# Substitutions in a minibinder against the YHS domain protein

The target was the YHS domain protein: MNTFKSLLSGVALSVALATSAMAAGVELNASSTGLAMQGYDPVAYFTDGAPAKGSYKITTVFNDATYRFASEEHKAQFEANPEAYLPAYGGYCAFGTAMGFKFDGDPEYWKIVDNKLYLNLSKDIQTRWEGNIPGFVQDANGHWENIADVEPAALQQ

The starting binder was: QLSEKEQQKKILAELMKELDEIEDSPEALEEFKKKLKELPVEMPEYRQWIRFVIAIVKFVLKQLKKQ

Structure prediction before any mutation:
């Protein structure tokens, strides 16, 4: 019983610690301090049709990442339904994800498709992605199953 | 002075410009991919973007083979 109990405890603890320790900055694109989306407001894209920088005074924590908002109203909307406003692929570049990489999505290079926010890393990449959105989304969804819990640096090797 | 993020975007933009100038043929794309793999290892700031552009070239090659 001691050997079996010890093995199960060690495996369960290791798995839990690994997934918990890697959530922010792995599945979610966040800075070393846990700031998501470079402090841009995830709700503003849907309500205002434009990127907006959030206030450092108007924040919430979701899945260990800090989100900033341009207004208390946007904060309340996010807290009521975070999944409605979160960017695809944790906020990583949508085109990059289609190629099997995790690069920062730039909050200035965005598009909403079928009620989902997508970010890309630059204007040139956004333009290329827009050339075949359905195909790149399909490829990115396929890759995401396998890379969601993989550190960005491990994919760049 | 450019931020590290903007310097990285400049490197990618440089590589993407070279890719955009390559003829959309299997031979030209395979040659471009080979040249990318032969770039000096002493340029580590290019490594992640070289791998990324190689992946893009592989994707384009795959699309051309579906013709």
């Amino acid at each position: 019983m001691n050997t079996f109990k010890s093995l199960l405890s060690g495996v369960a603890l290791s798995v839990a610690l690994a997934t918990s320790a890697m959530a922010a900055g792995v599945e979610l694109n966040a800075s070393s301090t846990g700031l998501a989306m470079q402090g841009y407001d995830p709700v503003a894209y849907f309500t205002d049709g434009a990127p907006a920088k959030g206030s450092y005074k108007i924040t919430t924590v979701f899945n260990d990442a800090t989100y900033r908002f341009a207004s208390e109203e946007h904060k309340a909307q996010f807290e009521a339904n975070p999944e409605a406003y979160l960017p695809a692929y944790g906020g990583y570049c949508a085109f990059g994800t289609a190629m099997g990489f995790k690069f920062d999505g730039d909050p200035e290079y965005w598009k909403i498709v079928d009620n989902k926010l997508y970010l890309n890393l630059s204007k040139d990449i956004q333009t290329r992605w827009e050339g075949n959105i359905p195909g790149f989304v399909q490829d990115a969804n396929g890759h995401w199953e396998n890379i969601a819990d993989v550190e960005p640096a491990a994919l760049q090797q | 002075q450019l931020s590290e993020k903007e310097q990285q975007k400049k490197i990618l933009a440089e590589l993407m410009k070279e890719l955009d100038e390559i003829e959309d043929s299997p031979e030209a794309l395979e040659e471009f991919k080979k040249k990318l793999k032969e770039l000096p290892v002493e340029m580590p700031e290019y490594r992640q973007w070289i791998r990324f552009v190689i992946a893009i070239v592989k994707f384009v090659l795959k699309q051309l083979k579906k013709q």

Binding was never measured, and every structure and outcome here is a computational prediction.

## A55L

Binder Ala55, in helix 3, rested against target Phe101. Replacing it with leucine caused a large predicted loss of affinity. Leu55 also reached target Phe103, but the binder shifted and lost packing on Ile125 and Gln157, suggesting there was little room for extra bulk.

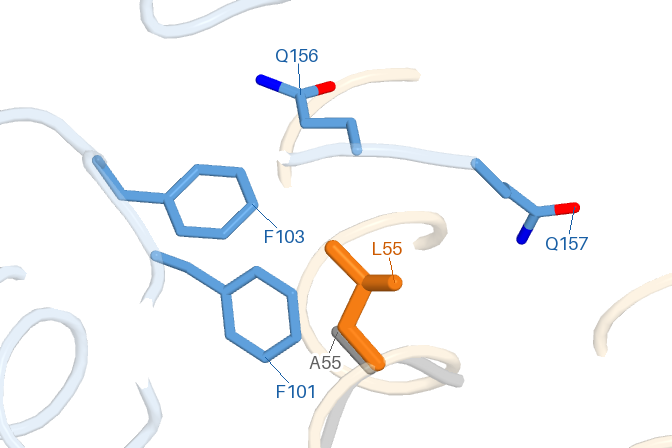
A55L near target Phe101 and Phe103, with the old side chain gray, the new one orange and target residues blue. Each close-up shows one of several predicted models, with close polar atoms joined by dashes; the text goes by what most predictions agree on, which may be fewer bonds.

## A55P/F59Y

In helix 3, Ala55 touched target Phe101, and Phe59 lay against target Met99 and Phe136. Predicted affinity fell sharply, and no reliable binding arrangement emerged. Proline lacks the backbone hydrogen bond donor a helix needs, making it a plausible but unproven cause.

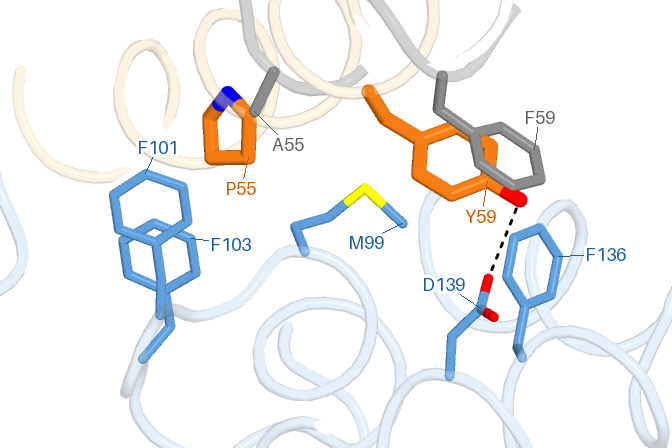
A55P/F59Y near target Met99, Phe101 and Phe136.

## K9V/D20E/I56L/F59L

Binder Lys9 and Asp20 formed salt bridges with target Asp106 and Arg128, while Ile56 and Phe59 covered target Phe95, Met99 and Phe136. The predicted loss was large, leaving the binder's placement uncertain. Losing a charge pair while reshaping the hydrophobic face may have been too disruptive.

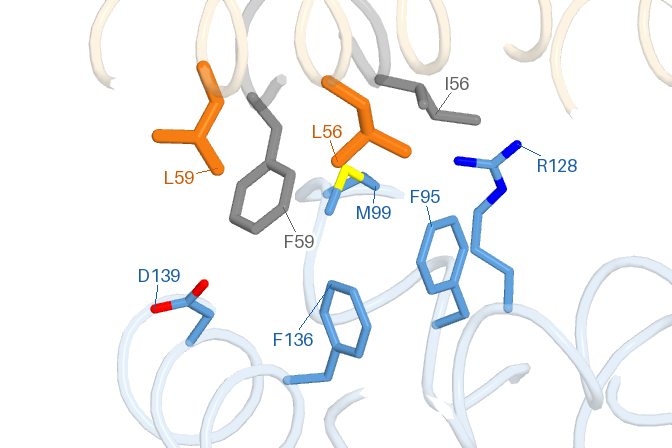
I56L/F59L overlaid near target Phe95, Met99 and Phe136.

## K5L/L19G/F52V/A55L

Binder Lys5 hydrogen-bonded to target Gln38, Leu19 grazed Arg128, and Ala55 touched Phe101. Binder Phe52 nestled among target Phe95, Gly96, Met99, Phe101, Phe103 and Ile125. Modelled affinity decreased greatly, with no dependable complex. Valine probably could not fill the ring's space, though A55L had already been costly alone.

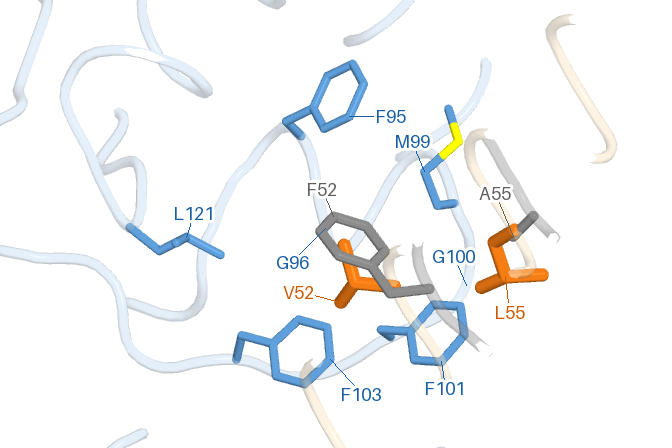
F52V/A55L overlaid near target Phe95, Phe101 and Phe103.

## R51Y

Arg51, in helix 3, lay along target Phe101, Gln156 and Gln157 and hydrogen-bonded to the Gln156 backbone. Predicted affinity was essentially unchanged, so the starting sequence remained the working design. Tyr51 kept the packing without the hydrogen bond, suggesting that bond was dispensable here.

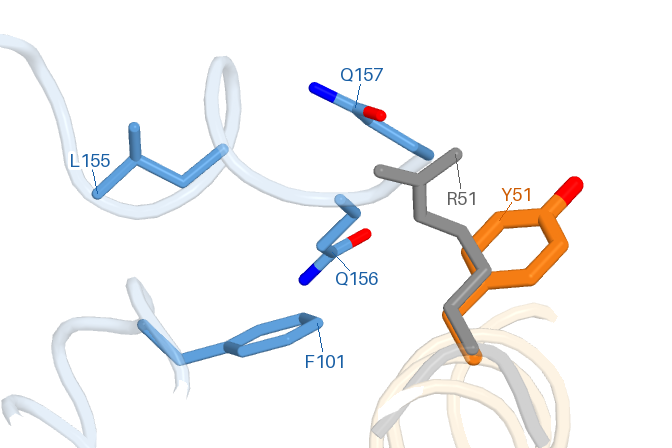
R51Y beside target Phe101, Gln156 and Gln157.

## K9A/A13G/F52W/A55Q

Binder Lys9 paired with target Asp106, Ala13 brushed Asp124, Phe52 occupied the hydrophobic pocket, and Ala55 met Phe101. A large predicted loss followed, and the binder could not be placed reliably. Tryptophan and glutamine may have crowded the interface, while glycine may have loosened helix 1.

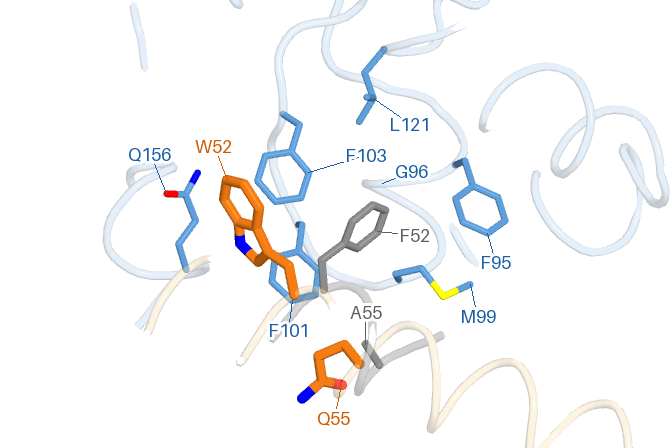
F52W/A55Q overlaid near target Phe95, Phe101 and Phe103.

## D20N

Asp20, in helix 1, formed a salt bridge with target Arg128. Its neutral counterpart, asparagine, gave a predicted gain, and this mutant became the working design. Asn20 hydrogen-bonded to Arg128, and the binder shifted so that its Phe52 reached target Leu121 while its Leu12 left Ile125. The benefit may have come from this reseating of the ring.

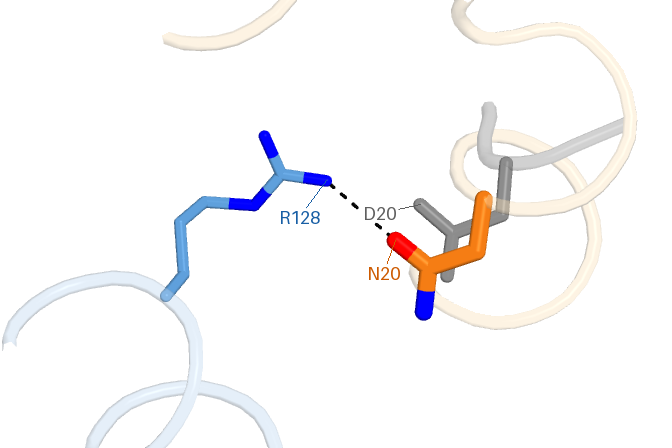
D20N beside target Arg128.

## K9N/R47Y/R51H/I56E

Binder Lys9 paired with target Asp106, Arg51 touched Phe101, and Ile56 covered Phe95 and Met99; binder Arg47 had no stable partner. Computed affinity dropped steeply, without a trustworthy arrangement. Placing a charged glutamate against hydrophobic side chains was one likely cost.

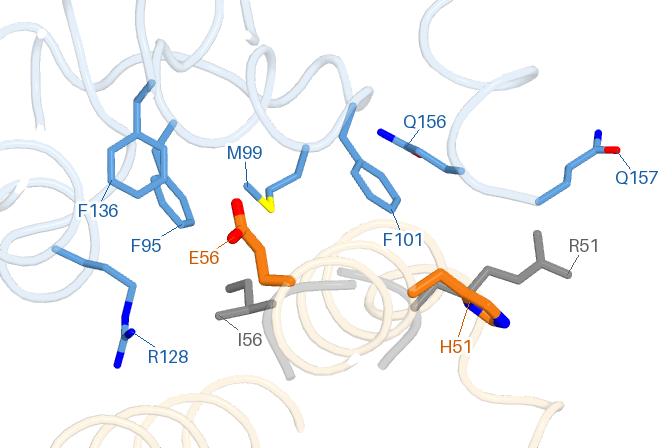
R51H/I56E overlaid near target Phe95, Met99 and Phe101.

## R51P/F52E/I56K/F59V

These helix 3 residues covered the target's hydrophobic patch, including Phe95, Met99, Phe101 and Phe136. The mutant showed a large predicted loss and no well-defined complex. Burying charges is expensive, and proline could also have bent the helix.

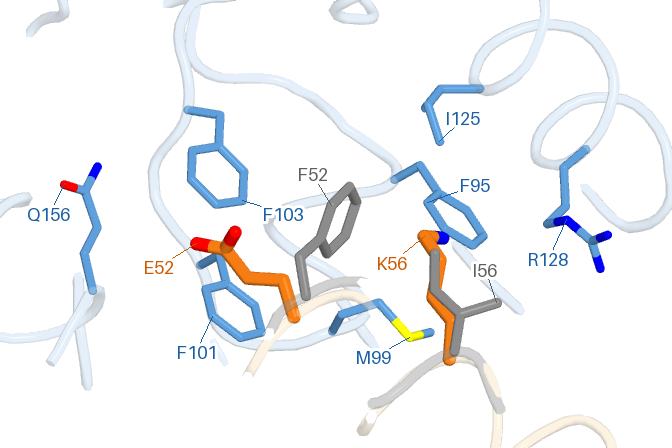
F52E/I56K overlaid near target Phe95, Met99 and Phe103.

## A28G

Binder Ala28, in helix 2, made no lasting contact with the target. With glycine there, predicted affinity decreased greatly and the placement became uncertain. Contacts did not explain this; glycine's flexibility may have destabilized the binder's fold.

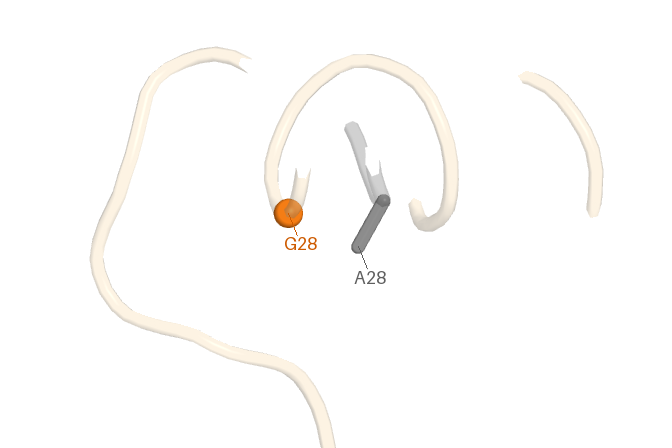
A28G overlaid on the earlier complex, with no target residue close enough to draw.

## R47Y/A55G

Binder Arg47 lacked a steady partner, while Ala55 touched target Phe101. The result was a predicted loss. Tyr47 only grazed target Gln156 and Gly55 only brushed Met99, although binder Met16 gained packing on Asp124. Alanine's methyl group may have offered packing and helix stability without leucine's bulk, but G55 was not tested alone.

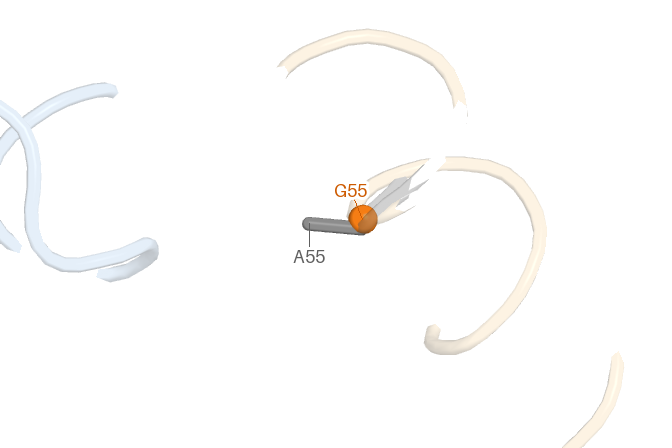
A55G with the old binder superimposed and no target residue close enough to draw.

## M16K/A55V

Met16, in helix 1, leaned on target Arg128, and Ala55 on Phe101. Predicted affinity fell far below that of the working design, with no reliable placement. Lysine may have repelled Arg128, and branched valine may have fitted poorly in helix 3.

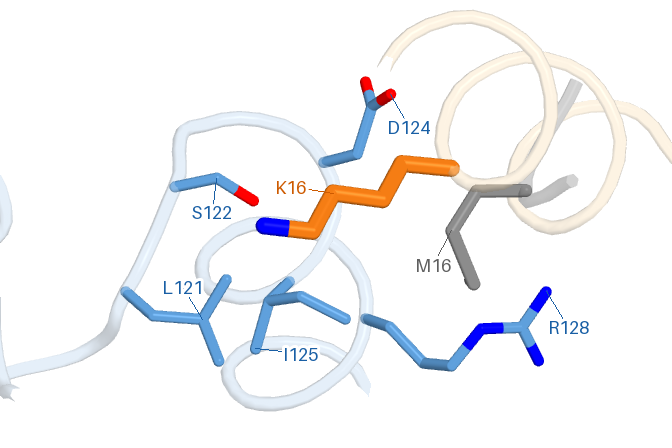
M16K overlaid near target Asp124, Ile125 and Arg128.

## N20V/R51L/I56D/F59M

Binder Asn20 hydrogen-bonded to target Arg128, while Arg51, Ile56 and Phe59 lined the hydrophobic patch. The substitutions brought a large predicted loss and an uncertain complex. As with glutamate and lysine earlier, a charge at position 56 probably suited target Phe95 and Met99 poorly.

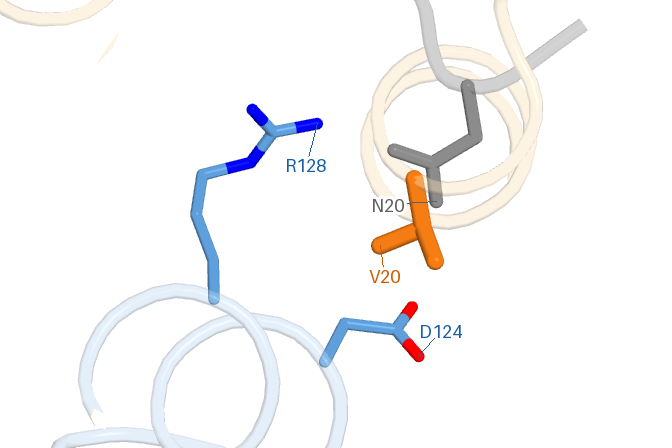
N20V overlaid near target Asp124 and Arg128.

## I11L/W49V

Ile11, in helix 1, had no persistent target contact; Trp49, in helix 3, lay against target Phe103 and Leu121. Predicted affinity increased, and both substitutions joined D20N in the working design.

Val49 kept only the Phe103 contact, and Leu11 still had no partner. The binder shifted, bringing its Lys5 against target Asp104 and its Gln48 against Ala153, while Ala55 eased away from Phe101. Removing the bulky tryptophan may have allowed this fit, though I11L could have contributed.

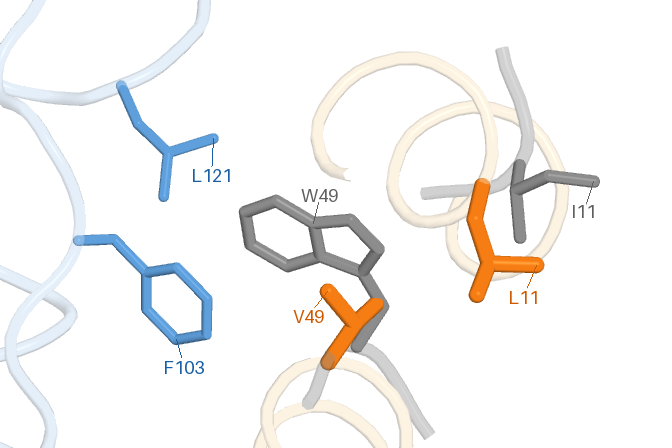
I11L/W49V with target Phe103 and Leu121.

## K5H/M16D

Binder Lys5 now formed a salt bridge with target Asp104, and Met16 rested on Ile125 and Arg128. Modelled affinity decreased. In the shifted complex, His5 hydrogen-bonded to Asp104, and Asp16 paired with Arg128 but sat near the negative target Asp124. Repulsion and lost packing plausibly outweighed the new salt bridge.

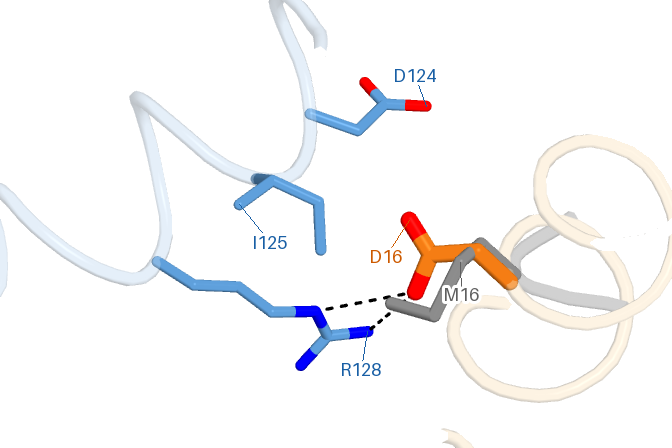
M16D beside target Asp124, Ile125 and Arg128.

## K5M/N20E/Q48R/A55G

Binder Lys5 paired with target Asp104, and Ala55 skimmed Met99 and Phe101. Binder Asn20 hydrogen-bonded to target Asp124 and Arg128, and Gln48 to the backbone of Pro152 and Leu155. The predicted loss was severe, with no dependable arrangement. Disrupting several polar anchors together may have been responsible.

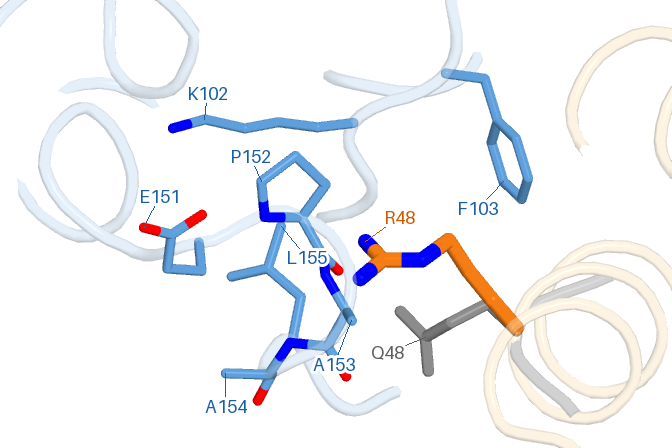
Q48R overlaid near target Pro152, Ala153 and Leu155.

## K9M/V41E/R51N/V60D

Binder Lys9 paired with target Asp106, Arg51 touched Phe101, and Val60 grazed Arg128; Val41, in a binder loop, had no steady partner. A predicted gain carried all four substitutions into the working design.

Met9 settled against target Phe103, while Asn51 kept the Phe101 contact and hydrogen-bonded to the Gln156 backbone. Binder Arg47 reached target Gln157, and Glu41 remained unengaged. Asp60, in helix 3, formed a salt bridge with target Arg128, which gave up its bonds to binder Asn20 and Glu23. Added hydrophobic cover and the relocated charge pair may both have helped, but neither was isolated.

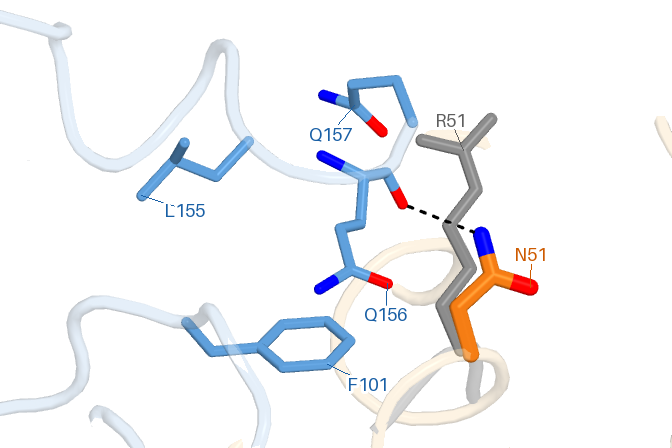
R51N beside target Phe101 and Gln156.

## K5Y/N20R

Binder Lys5 held its salt bridge to target Asp104, while Asn20 now only brushed Asp124 and Arg128. Predicted affinity decreased. Tyr5 hydrogen-bonded to Asp104 and Arg20 paired with Asp124, but binder Met16 lost its packing on Ile125 and Arg128. The new bonds apparently did not repay the loss of that packing and the lysine's charge.

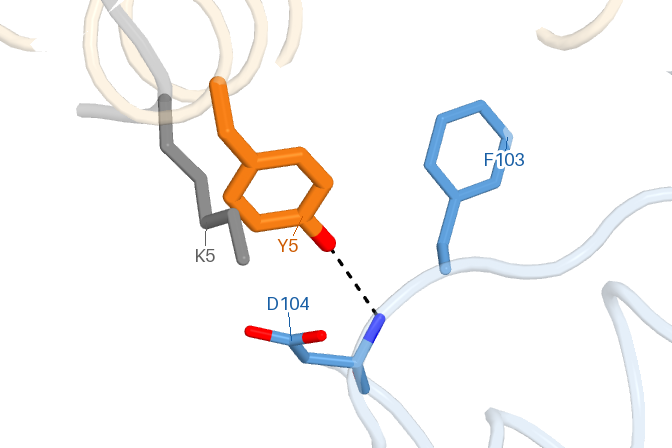
K5Y beside target Phe103 and Asp104.

## The final design and what the target wants

The best design carried K9M/I11L/D20N/V41E/W49V/R51N/V60D, with a confidently modelled interface and a large predicted gain over the start.

Its sequence was: QLSEKEQQMKLLAELMKELNEIEDSPEALEEFKKKLKELPEEMPEYRQVINFVIAIVKFDLKQLKKQ

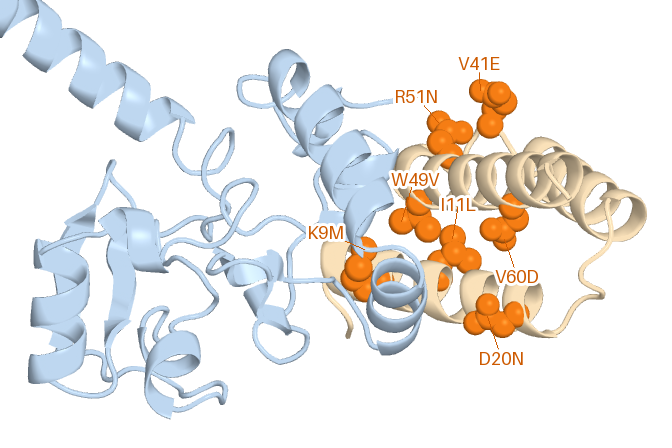
The final complex, with the target pale blue, the binder pale orange and substituted side chains as orange spheres.

The predictions favored a hydrophobic face on helix 3, with binder Phe52 in the pocket around target Phe95, Phe101 and Phe103, Ile56 on Phe95, and Phe59 on Met99 and Phe136. Small residues, Val49 and Ala55, flanked the central ring. In helix 1, nonpolar Met9, Leu12 and Met16 covered target Phe103, Leu121 and Ile125.

Around this core, they favored a positive binder residue at 5 for target Asp104, a negative one at 60 for Arg128, neutral asparagine at 20, and amides at 48 and 51 for the target's backbone. They disfavored bulk at 55 and glycine at 28. Helical prolines and charges at 16, 52 or 56 also accompanied predicted losses, although only in combined mutants.